The target is the B5 domain of the phenylalanine--tRNA ligase beta subunit from Shouchella clausii: RSERVIALDLDKMNERIGTNLSIMEVAALMRRLQFPCEKVGSDLHVTVPHRRGDITIPEDLYEEVARLYGYDELPS

The starting binder is an antibody Fv: VH: EVTLKESGPALVKPTQTLTLTCTFSGFSSSTSGINAGWIRQPPGKALEWLANIYFDDDKRYNPSLKNRLTISKDTSKNQVVLTMTNMDPVDTATYYCARLQAILLGVWGQGTMVTVSS VL: DIQMTQSPSSLSASVGDRVTITCLASEDIYDVLAWYQQKPGKAPKLLIYAADKLQSGVPSRFSGSGSGTDYTLTISSLQPEDFATYYCQQYNDAALTFGGGTKVEIK

Here is the predicted structure of the unmutated complex.
């Protein structure tokens, strides 16, 4: 089995999408997407299931967070 | 600024089905991007979460009430709808809708009081 | 379900007092906790998220702290407009749960 594991840099994500989420809030969002995750140092290691082959790089996870956050609430 | 308003009957008889509607105003995009939830509060009692619906039509329900609840959205009307079956006097409460920022209940409507009585 | 136990259920305090409200979770919620203020006849208003982050527009006299299962809301200098009921709420689990509330009365 080759599920994909992506390391998510919290500070980079928050800067990129304009949020101020804690690492554990992001972990809760990943659990909502049914993506198992674990905190490793200052990063979140997210396991992406085979059904989401469209998620391959950290920026794809940033997109999922932005969708769940609500695009209307993000800086343009 | 996004605002929310609940609407529905003020009085429901036991065993009837309650239908509540949350209407979103001031939205810059379609309701297809809405993340919303419903919460209730019996008079003088604590808040109780009921259901969430997300932009991708994913839904989560309070496990103790899931067999009685249905949440949906009507994007043509900028509305989120909650249906609760088999109403009982213990379901008398103020019902709130709220807009989710991710899974956080950030913006709440004014609430609508629903009384369940013969 | 994650149970949230809030204490005290009510308290009375004077303007200027430091007020502390506690919230206990039945399991670790990893700081994924919010505090709400509700005034009579009004909808709840978000004060604190992620256990210690102040929501925009909320006065700095409000603060949150804690970790694991034990969380605290503090009002450093109680004001007359702080008469309200306060709720904690975990959002670590998809099944959201609230504490029972703490009614703060101002003498």
């Amino acid at each position: 089995r080759s599920e994909r594991v992506i390391a998510l840099d919290l500070d980079k994500m928050n800067e990129r999408i304009g949020t101020n989420l804690s690492i554990m809030e992001v972990a809760a969002l990943m659990r909502r997407l049914q993506f198992p995750c674990e905190k490793v140092g200052s990063d979140l290691h997210v396991t992406v299931p085979h059904r989401r082959g469209d998620i391959t790089i950290p920026e794809d996870l940033y997109e999922e967070v932005a969708r769940l956050y609500g695009y209307d609430e993000l800086p343009s | 600024e996004v605002t929310l308003k609940e609407s529905g009957p003020a009085l429901v008889k036991p065993t009837q089905t309650l239908t509540l509607t949350c209407t979103f105003s001031g939205f810059s995009s379609s309701t297809s991007g809405i993340n919303a939830g419903w919460i209730r509060q019996p008079p003088g009692k604590a808040l109780e979460w009921l259901a969430n619906i997300y932009f991708d039509d994913d839904k989560r329900y309070n496990p103790s009430l899931k067999n009685r609840l249905t949440i949906s959205k009507d994007t043509s009307k900028n509305q989120v709808v909650l249906t609760m079956t088999n109403m009982d006097p213990v379901d008398t409460a103020t019902y709130y809708c709220a807009r989710l920022q991710a899974i956080l209940l950030g913006v709440w409507g004014q609430g609508t009081m629903v009384t369940v009585s013969s | 379900d994650i149970q949230m136990t809030q204490s005290p259920s009510s308290l009375s305090a004077s303007v200027g007092d430091r007020v502390t409200i506690t919230c206990l979770a039945s399991e670790d919620i990893y700081d994924v906790l919010a505090w709400y203020q509700q005034k009579p006849g009004k909808a709840p208003k978000l004060l604190i998220y992620a256990a210690d982050k102040l929501q925009s527009g909320v006065p700095s006299r409000f603060s949150g702290s804690g970790s694991g299962t034990d969380y605290t809301l503090t009002i450093s200098s109680l004001q007359p407009e702080d008469f309200a009921t306060y709720y904690c709420q975990q959002y670590n689990d998809a099944a959201l749960t609230f504490g029972g509330g703490t009614k703060v009365e101002i003498k």

The site combines helical target residues, including Met24, Glu25, Leu29, Arg31, Arg32, Glu64 and Arg67 to Tyr69, with loops around Asn20 and Asp72. Numbering runs sequentially along each chain, without an antibody scheme. Every structure and effect on binding here comes from computation, not experiment. Each round alters the baseline, the best design so far, and substitutions carry forward only when they improve on it.

Heavy-chain Phe55, in CDR-H2, rests against target Arg67 and Leu68. Does F55T cost us anything in binding? No, predicted binding holds, and the baseline stays. Threonine trades the ring's packing for a hydrogen bond to the Arg67 backbone, while heavy-chain Asp56 switches its salt bridge from target Arg32 to Arg67. The gains and losses may cancel.

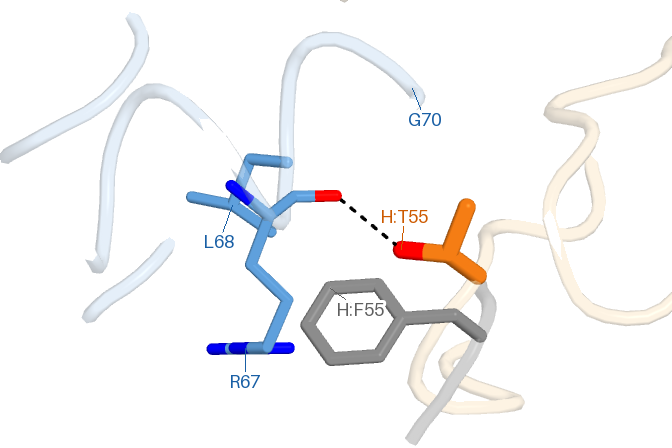
Heavy-chain F55T, with the old side chain gray, the new one orange, and target Arg67, Leu68 and Gly70 blue. Each close-up shows one of several predicted models, with close polar atoms joined by dashes; the text goes by what most predictions agree on, which may be fewer bonds.

Heavy-chain Ala102, in CDR-H3, touches target Leu29 and Tyr69 and shares a backbone hydrogen bond with Leu68. Light-chain Tyr91, in CDR-L3, hydrogen-bonds to target Glu25. How do A102G and Y91R together change affinity? They are predicted to lower it. The model finds no reliable arrangement for the complex, and this round cannot separate the two substitutions.

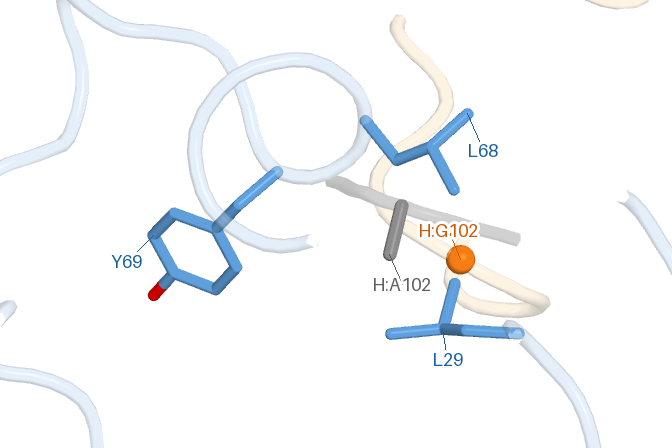
Heavy-chain A102G, overlaid on the baseline pose, with target Leu29, Leu68 and Tyr69.

Heavy-chain Arg99, in CDR-H3, forms salt bridges with target Asp72 and Glu73. Which better describes the R99Q variant, a stronger binder or a weaker one? A weaker one, by prediction. Its contacts are uncertain, but neutral glutamine cannot form salt bridges, so it probably suits this acidic patch less well.

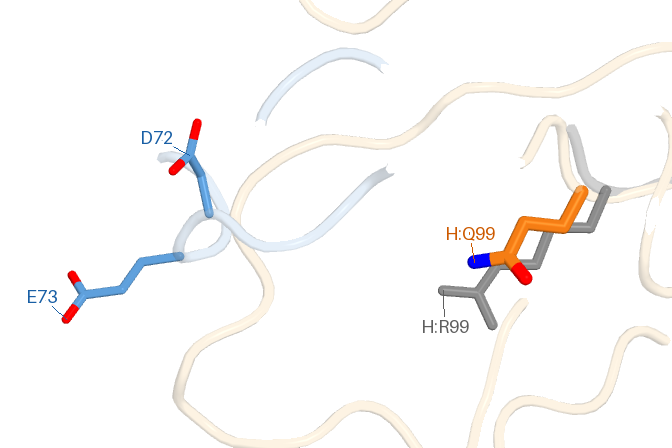
Heavy-chain R99Q with target Asp72 and Glu73.

Light-chain Tyr30, in CDR-L1, lies against target Met24. Is a variant combining Y30E with heavy-chain A102G, beside target Leu29 and Tyr69, a stronger binder? No, it is computed to be weaker. No dependable pose emerges. A carboxylate is a poor partner for methionine, though either substitution could be responsible.

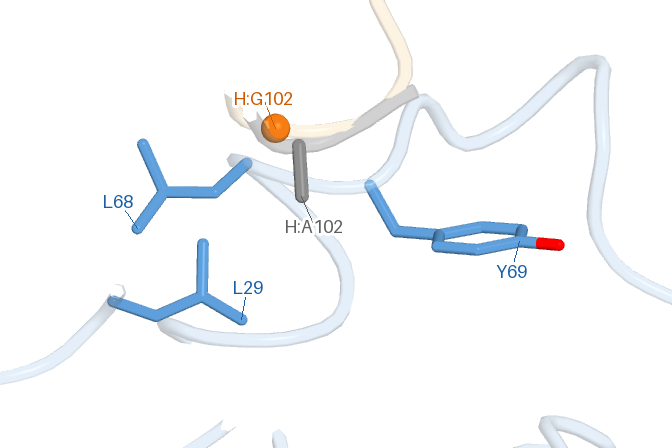
Heavy-chain A102G from this pair, placed on the baseline pose beside target Leu29, Leu68 and Tyr69.

Heavy-chain Asp58, in CDR-H2, makes a salt bridge with target Arg32. Can you tell whether D58Y improves or worsens binding? It worsens predicted binding. The tyrosine cannot be placed with confidence, but losing the negative charge that pairs with arginine is a plausible cause.

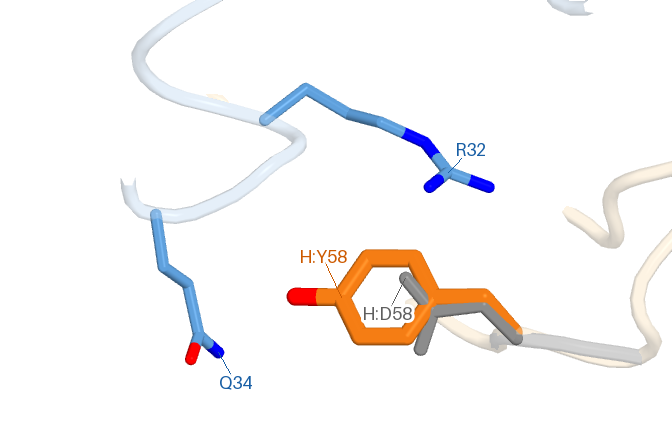
Heavy-chain D58Y, overlaid on the baseline pose, with target Arg32 and Gln34.

Light-chain Lys53, in CDR-L2, hydrogen-bonds to the backbone of target Asn20. Would the K53R variant bind less well than the baseline? No, it is expected to bind better, and it becomes the baseline. Arginine bonds to the backbones of target Asn20 and Leu21 and to the Asn20 side chain, while leaning on Asn20 and Ser22. Its broad guanidinium group likely engages more of this loop than lysine's amine can.

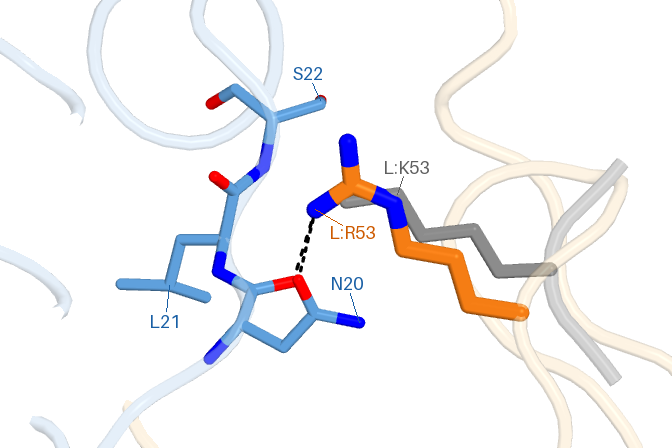
Light-chain K53R with target Asn20, Leu21 and Ser22.

Heavy-chain Gln101, in CDR-H3, contacts target Tyr69 and hydrogen-bonds to Glu73, while light-chain Tyr91 bonds to target Glu25. Do Q101F and Y91K together cost us anything? Yes, a great deal of predicted binding is lost. There is no trustworthy pose to inspect. Both original hydrogen-bonding groups are replaced, but their shares of the loss are unknown.

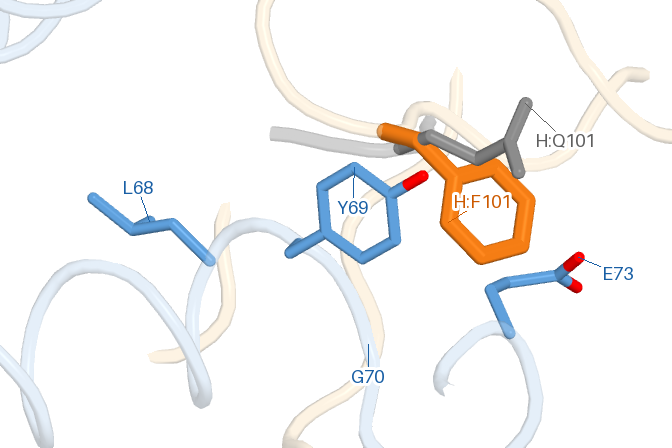
Heavy-chain Q101F, overlaid on the baseline pose, with target Leu68, Tyr69, Gly70 and Glu73.

Heavy-chain Ala102 sits against target Leu29 and Tyr69, and now has backbone bonds to both Leu68 and Tyr69. How does A102G alone change affinity? It probably leaves it unchanged, according to the model, so alanine stays. Glycine keeps only the Tyr69 backbone bond. The methyl group seems dispensable, which points toward light-chain Y91R and Y30E as the liabilities in the earlier pairs.

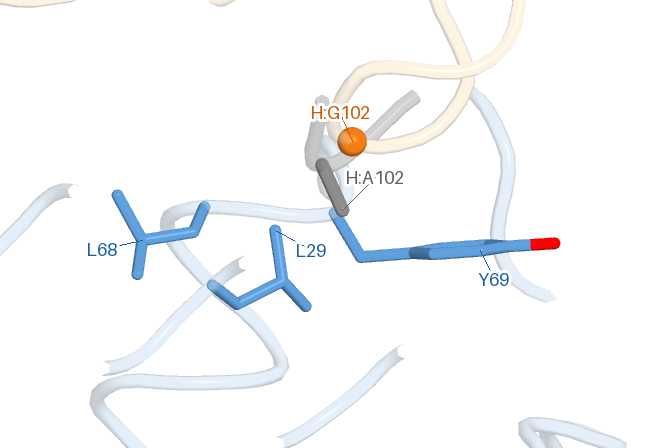
Heavy-chain A102G with target Leu29, Leu68 and Tyr69.

Heavy-chain Asn35, in CDR-H1, hydrogen-bonds to the backbone of target Leu68. Is the N35W variant a stronger binder? No, it is modelled as weaker. Tryptophan touches target Gly70 but gives up the hydrogen bond, suggesting that a compact polar group fits this stretch of backbone better than a large ring.

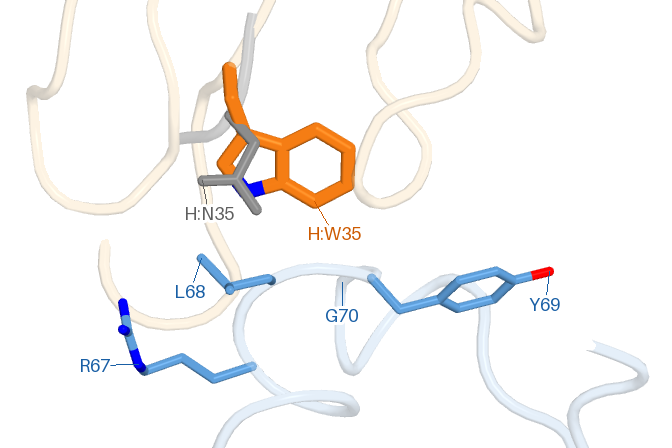
Heavy-chain N35W with target Arg67, Leu68, Tyr69 and Gly70.

Heavy-chain Arg99 pairs with target Glu73 in this baseline, and light-chain Tyr30 meets target Met24. Can you tell whether R99Y with Y30P improves or worsens binding? The pair greatly worsens it in the prediction. The pose is unresolved. Lost charge pairing and proline's constraint on the loop are both possible causes.

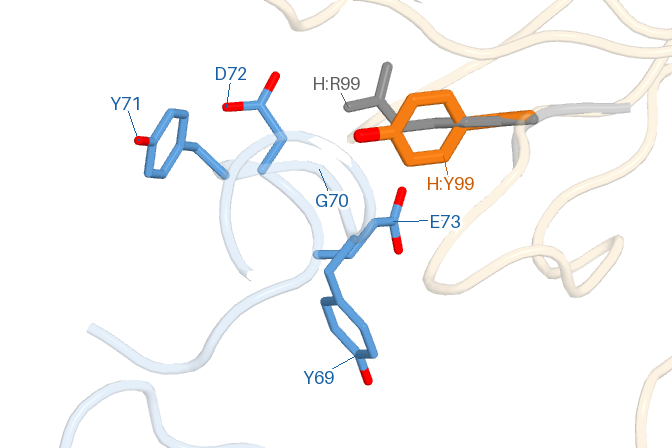
Heavy-chain R99Y, overlaid on the baseline pose, with target Tyr69 through Glu73.

Light-chain Tyr49, a framework residue, only grazes target Asn20 and Glu25. Would the Y49D variant bind less well? Yes, it is predicted to. No clear pose results, and such faint contacts explain little, though an added negative charge near Glu25 could be repelled.

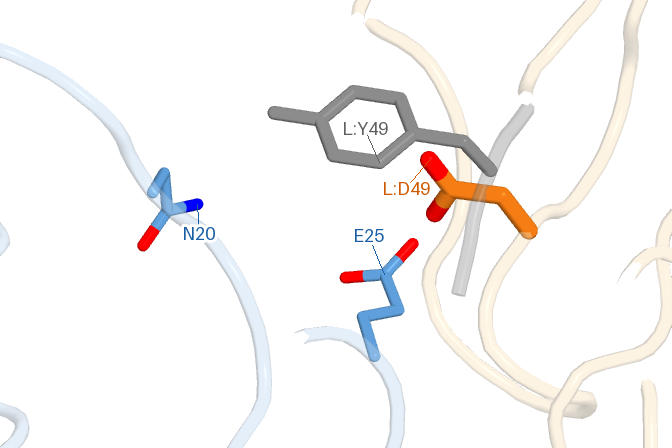
Light-chain Y49D with target Asn20 and Glu25.

Light-chain Asn92, in CDR-L3, hydrogen-bonds to target Arg31 through both backbone and side chain. Does N92E cost us anything? Yes, computed binding falls. The new contacts cannot be established. Glutamate looks like a natural partner for arginine, but its extra length may spoil the geometry that asparagine provides.

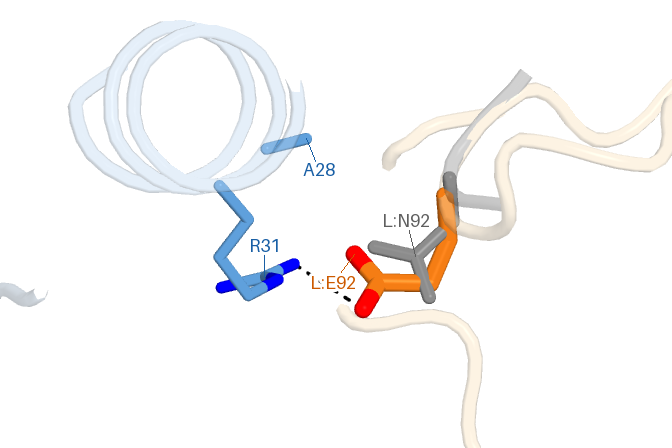
Light-chain N92E with target Ala28 and Arg31.

Heavy-chain Ala102 lies close to target Leu29, Leu68 and Tyr69. How does A102V change affinity? The model predicts a drop. It offers no settled pose, but since glycine is tolerated, the likely problem is space: branched valine may crowd a spot where the two backbones meet.

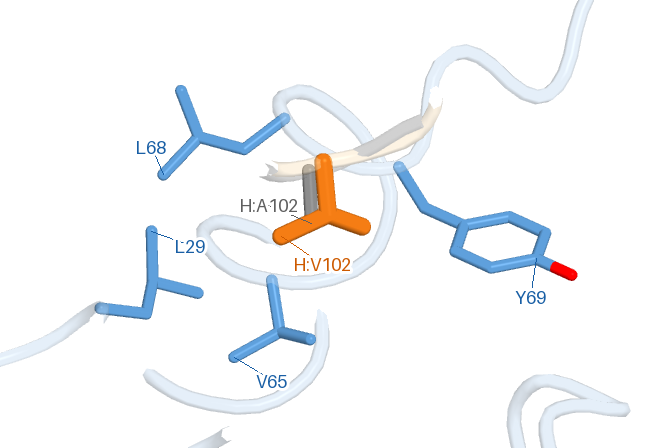
Heavy-chain A102V with target Leu29, Val65, Leu68 and Tyr69.

Heavy-chain Phe55 still covers target Arg67 and Leu68. Which better describes the F55Y variant, stronger or weaker than the baseline? Stronger, by prediction, and it becomes the baseline. The ring keeps its packing and the added hydroxyl bonds to target Glu64, although light-chain Arg53 loses some hydrogen bonding. Threonine exchanges packing for a polar contact, whereas tyrosine probably gains by supplying both.

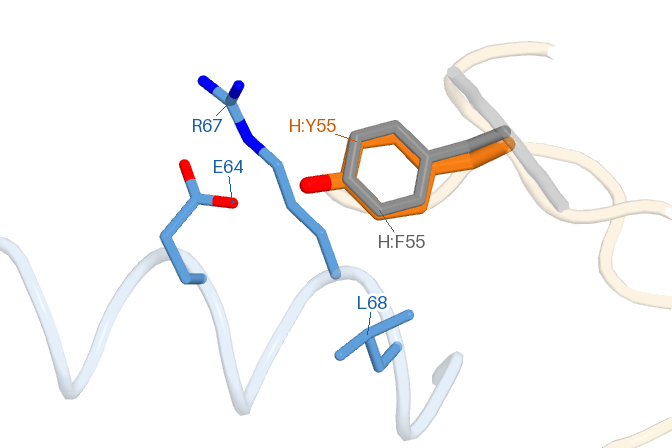
Heavy-chain F55Y with target Glu64, Arg67 and Leu68.

Heavy-chain Ile103, in CDR-H3, touches target Leu29. Is the I103L variant a stronger binder? No, it is expected to bind about as well, and isoleucine stays. Leucine reaches target Ala28 as well as Leu29, so this nonpolar patch appears to accept either shape.

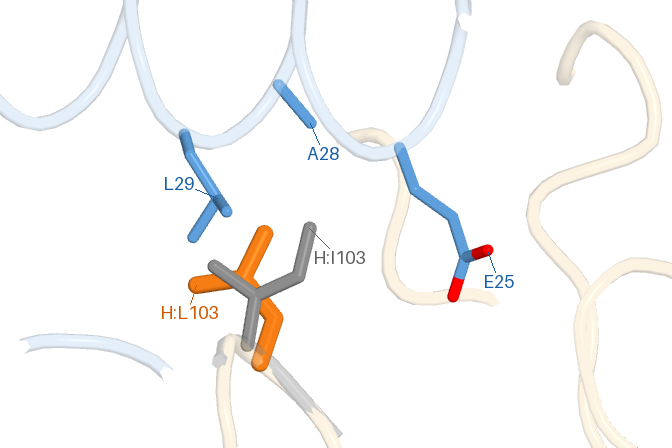
Heavy-chain I103L with target Glu25, Ala28 and Leu29.

Light-chain Tyr30 still rests on target Met24. Can you tell whether Y30Q improves or worsens binding? It improves predicted binding and joins the baseline. Glutamine keeps the Met24 contact, and light-chain Tyr49 gains a hydrogen bond to target Asn20. The local contacts do not explain the gain, though the contrast with the Y30E pair suggests that staying uncharged matters.

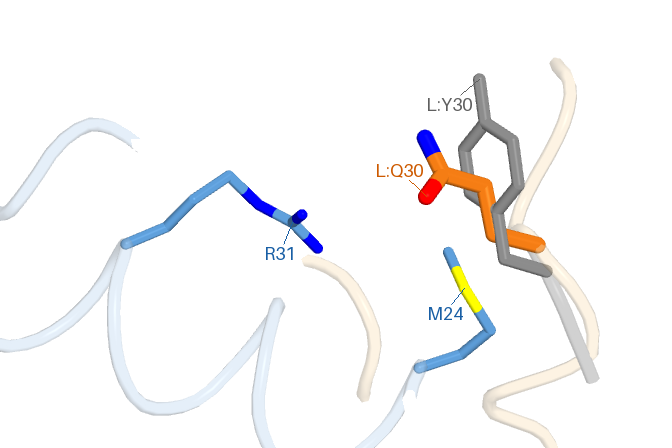
Light-chain Y30Q with target Met24 and Arg31.

Heavy-chain Asp56, in CDR-H2, forms a salt bridge with target Arg32 but sits near the like charge of target Glu64. Would the D56E variant bind less well? Yes, according to the model. Glutamate finds no stable contact and the pose shifts. Heavy-chain Asp58 also loses Arg32, while heavy-chain Arg99 regains its salt bridge to target Glu73. The longer side chain seems to disturb the arrangement around Arg32.

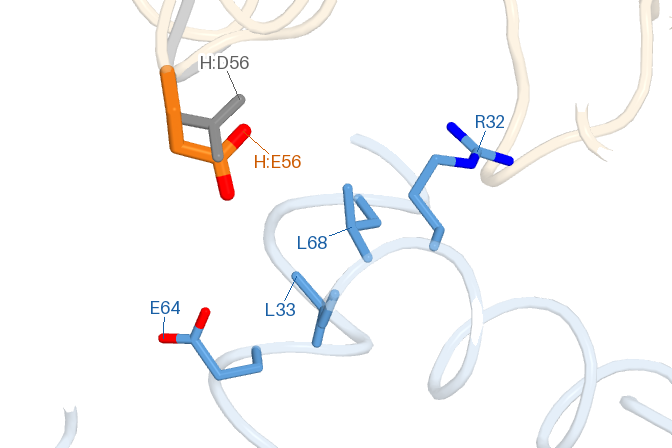
Heavy-chain D56E with target Arg32, Leu33, Glu64 and Leu68.

Heavy-chain Arg60, in CDR-H2, hydrogen-bonds to the backbone of target Arg32, while heavy-chain Gly106, in CDR-H3, has no consistent target contact. Do R60E and G106A together cost us anything? No, predicted binding improves, and both are kept. Glutamate lies against Arg32 and forms a salt bridge, while alanine makes no lasting contact. Replacing a like charge with an opposite one is a plausible reason, but neither substitution is tested alone.

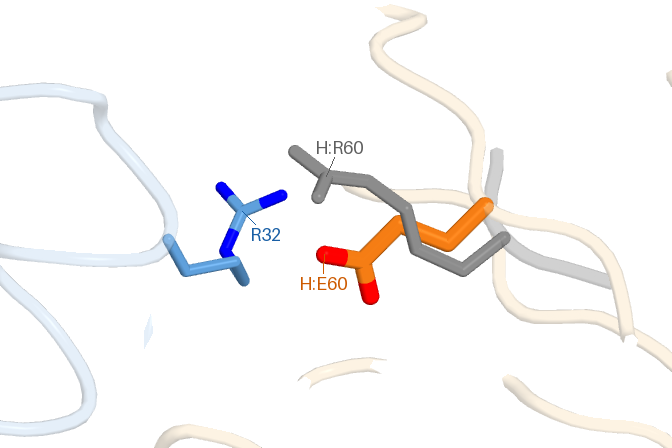
Heavy-chain R60E with target Arg32.

The best design overall carries heavy-chain F55Y, R60E and G106A with light-chain Y30Q and K53R, and is predicted to bind far better than the start: VH: EVTLKESGPALVKPTQTLTLTCTFSGFSSSTSGINAGWIRQPPGKALEWLANIYYDDDKEYNPSLKNRLTISKDTSKNQVVLTMTNMDPVDTATYYCARLQAILLAVWGQGTMVTVSS VL: DIQMTQSPSSLSASVGDRVTITCLASEDIQDVLAWYQQKPGKAPKLLIYAADRLQSGVPSRFSGSGSGTDYTLTISSLQPEDFATYYCQQYNDAALTFGGGTKVEIK

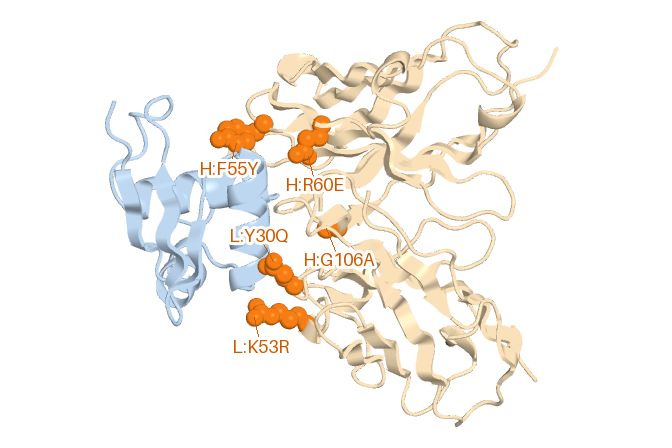
The whole final complex, with the target pale blue, the binder pale orange, and side chains that differ from the start as orange spheres.

The predictions favor acidic side chains at heavy-chain 58 and 60 facing target Arg32, with aspartate rather than glutamate at heavy-chain 56. Along target Glu64 to Tyr69 and the neighboring Ala28 and Leu29, they favor a heavy chain with tyrosine at 55, compact polar asparagine at 35, alanine or glycine at 102, and isoleucine or leucine at 103. Heavy-chain Arg99 is preferred to glutamine, although its salt bridges are absent from the final model.

On the light chain, they favor arginine at 53 and tyrosine at 49 for the target's Asn20 loop, glutamine at 30 against target Met24, and asparagine at 92 for target Arg31. Light-chain Tyr91 and heavy-chain Gln101 also look worth keeping, on evidence from paired substitutions only. The predictions discourage extra bulk at heavy-chain 35 and 102, new acids at light-chain 49, 92 and probably 30, and assuming that a complementary charge will help regardless of its reach and shape.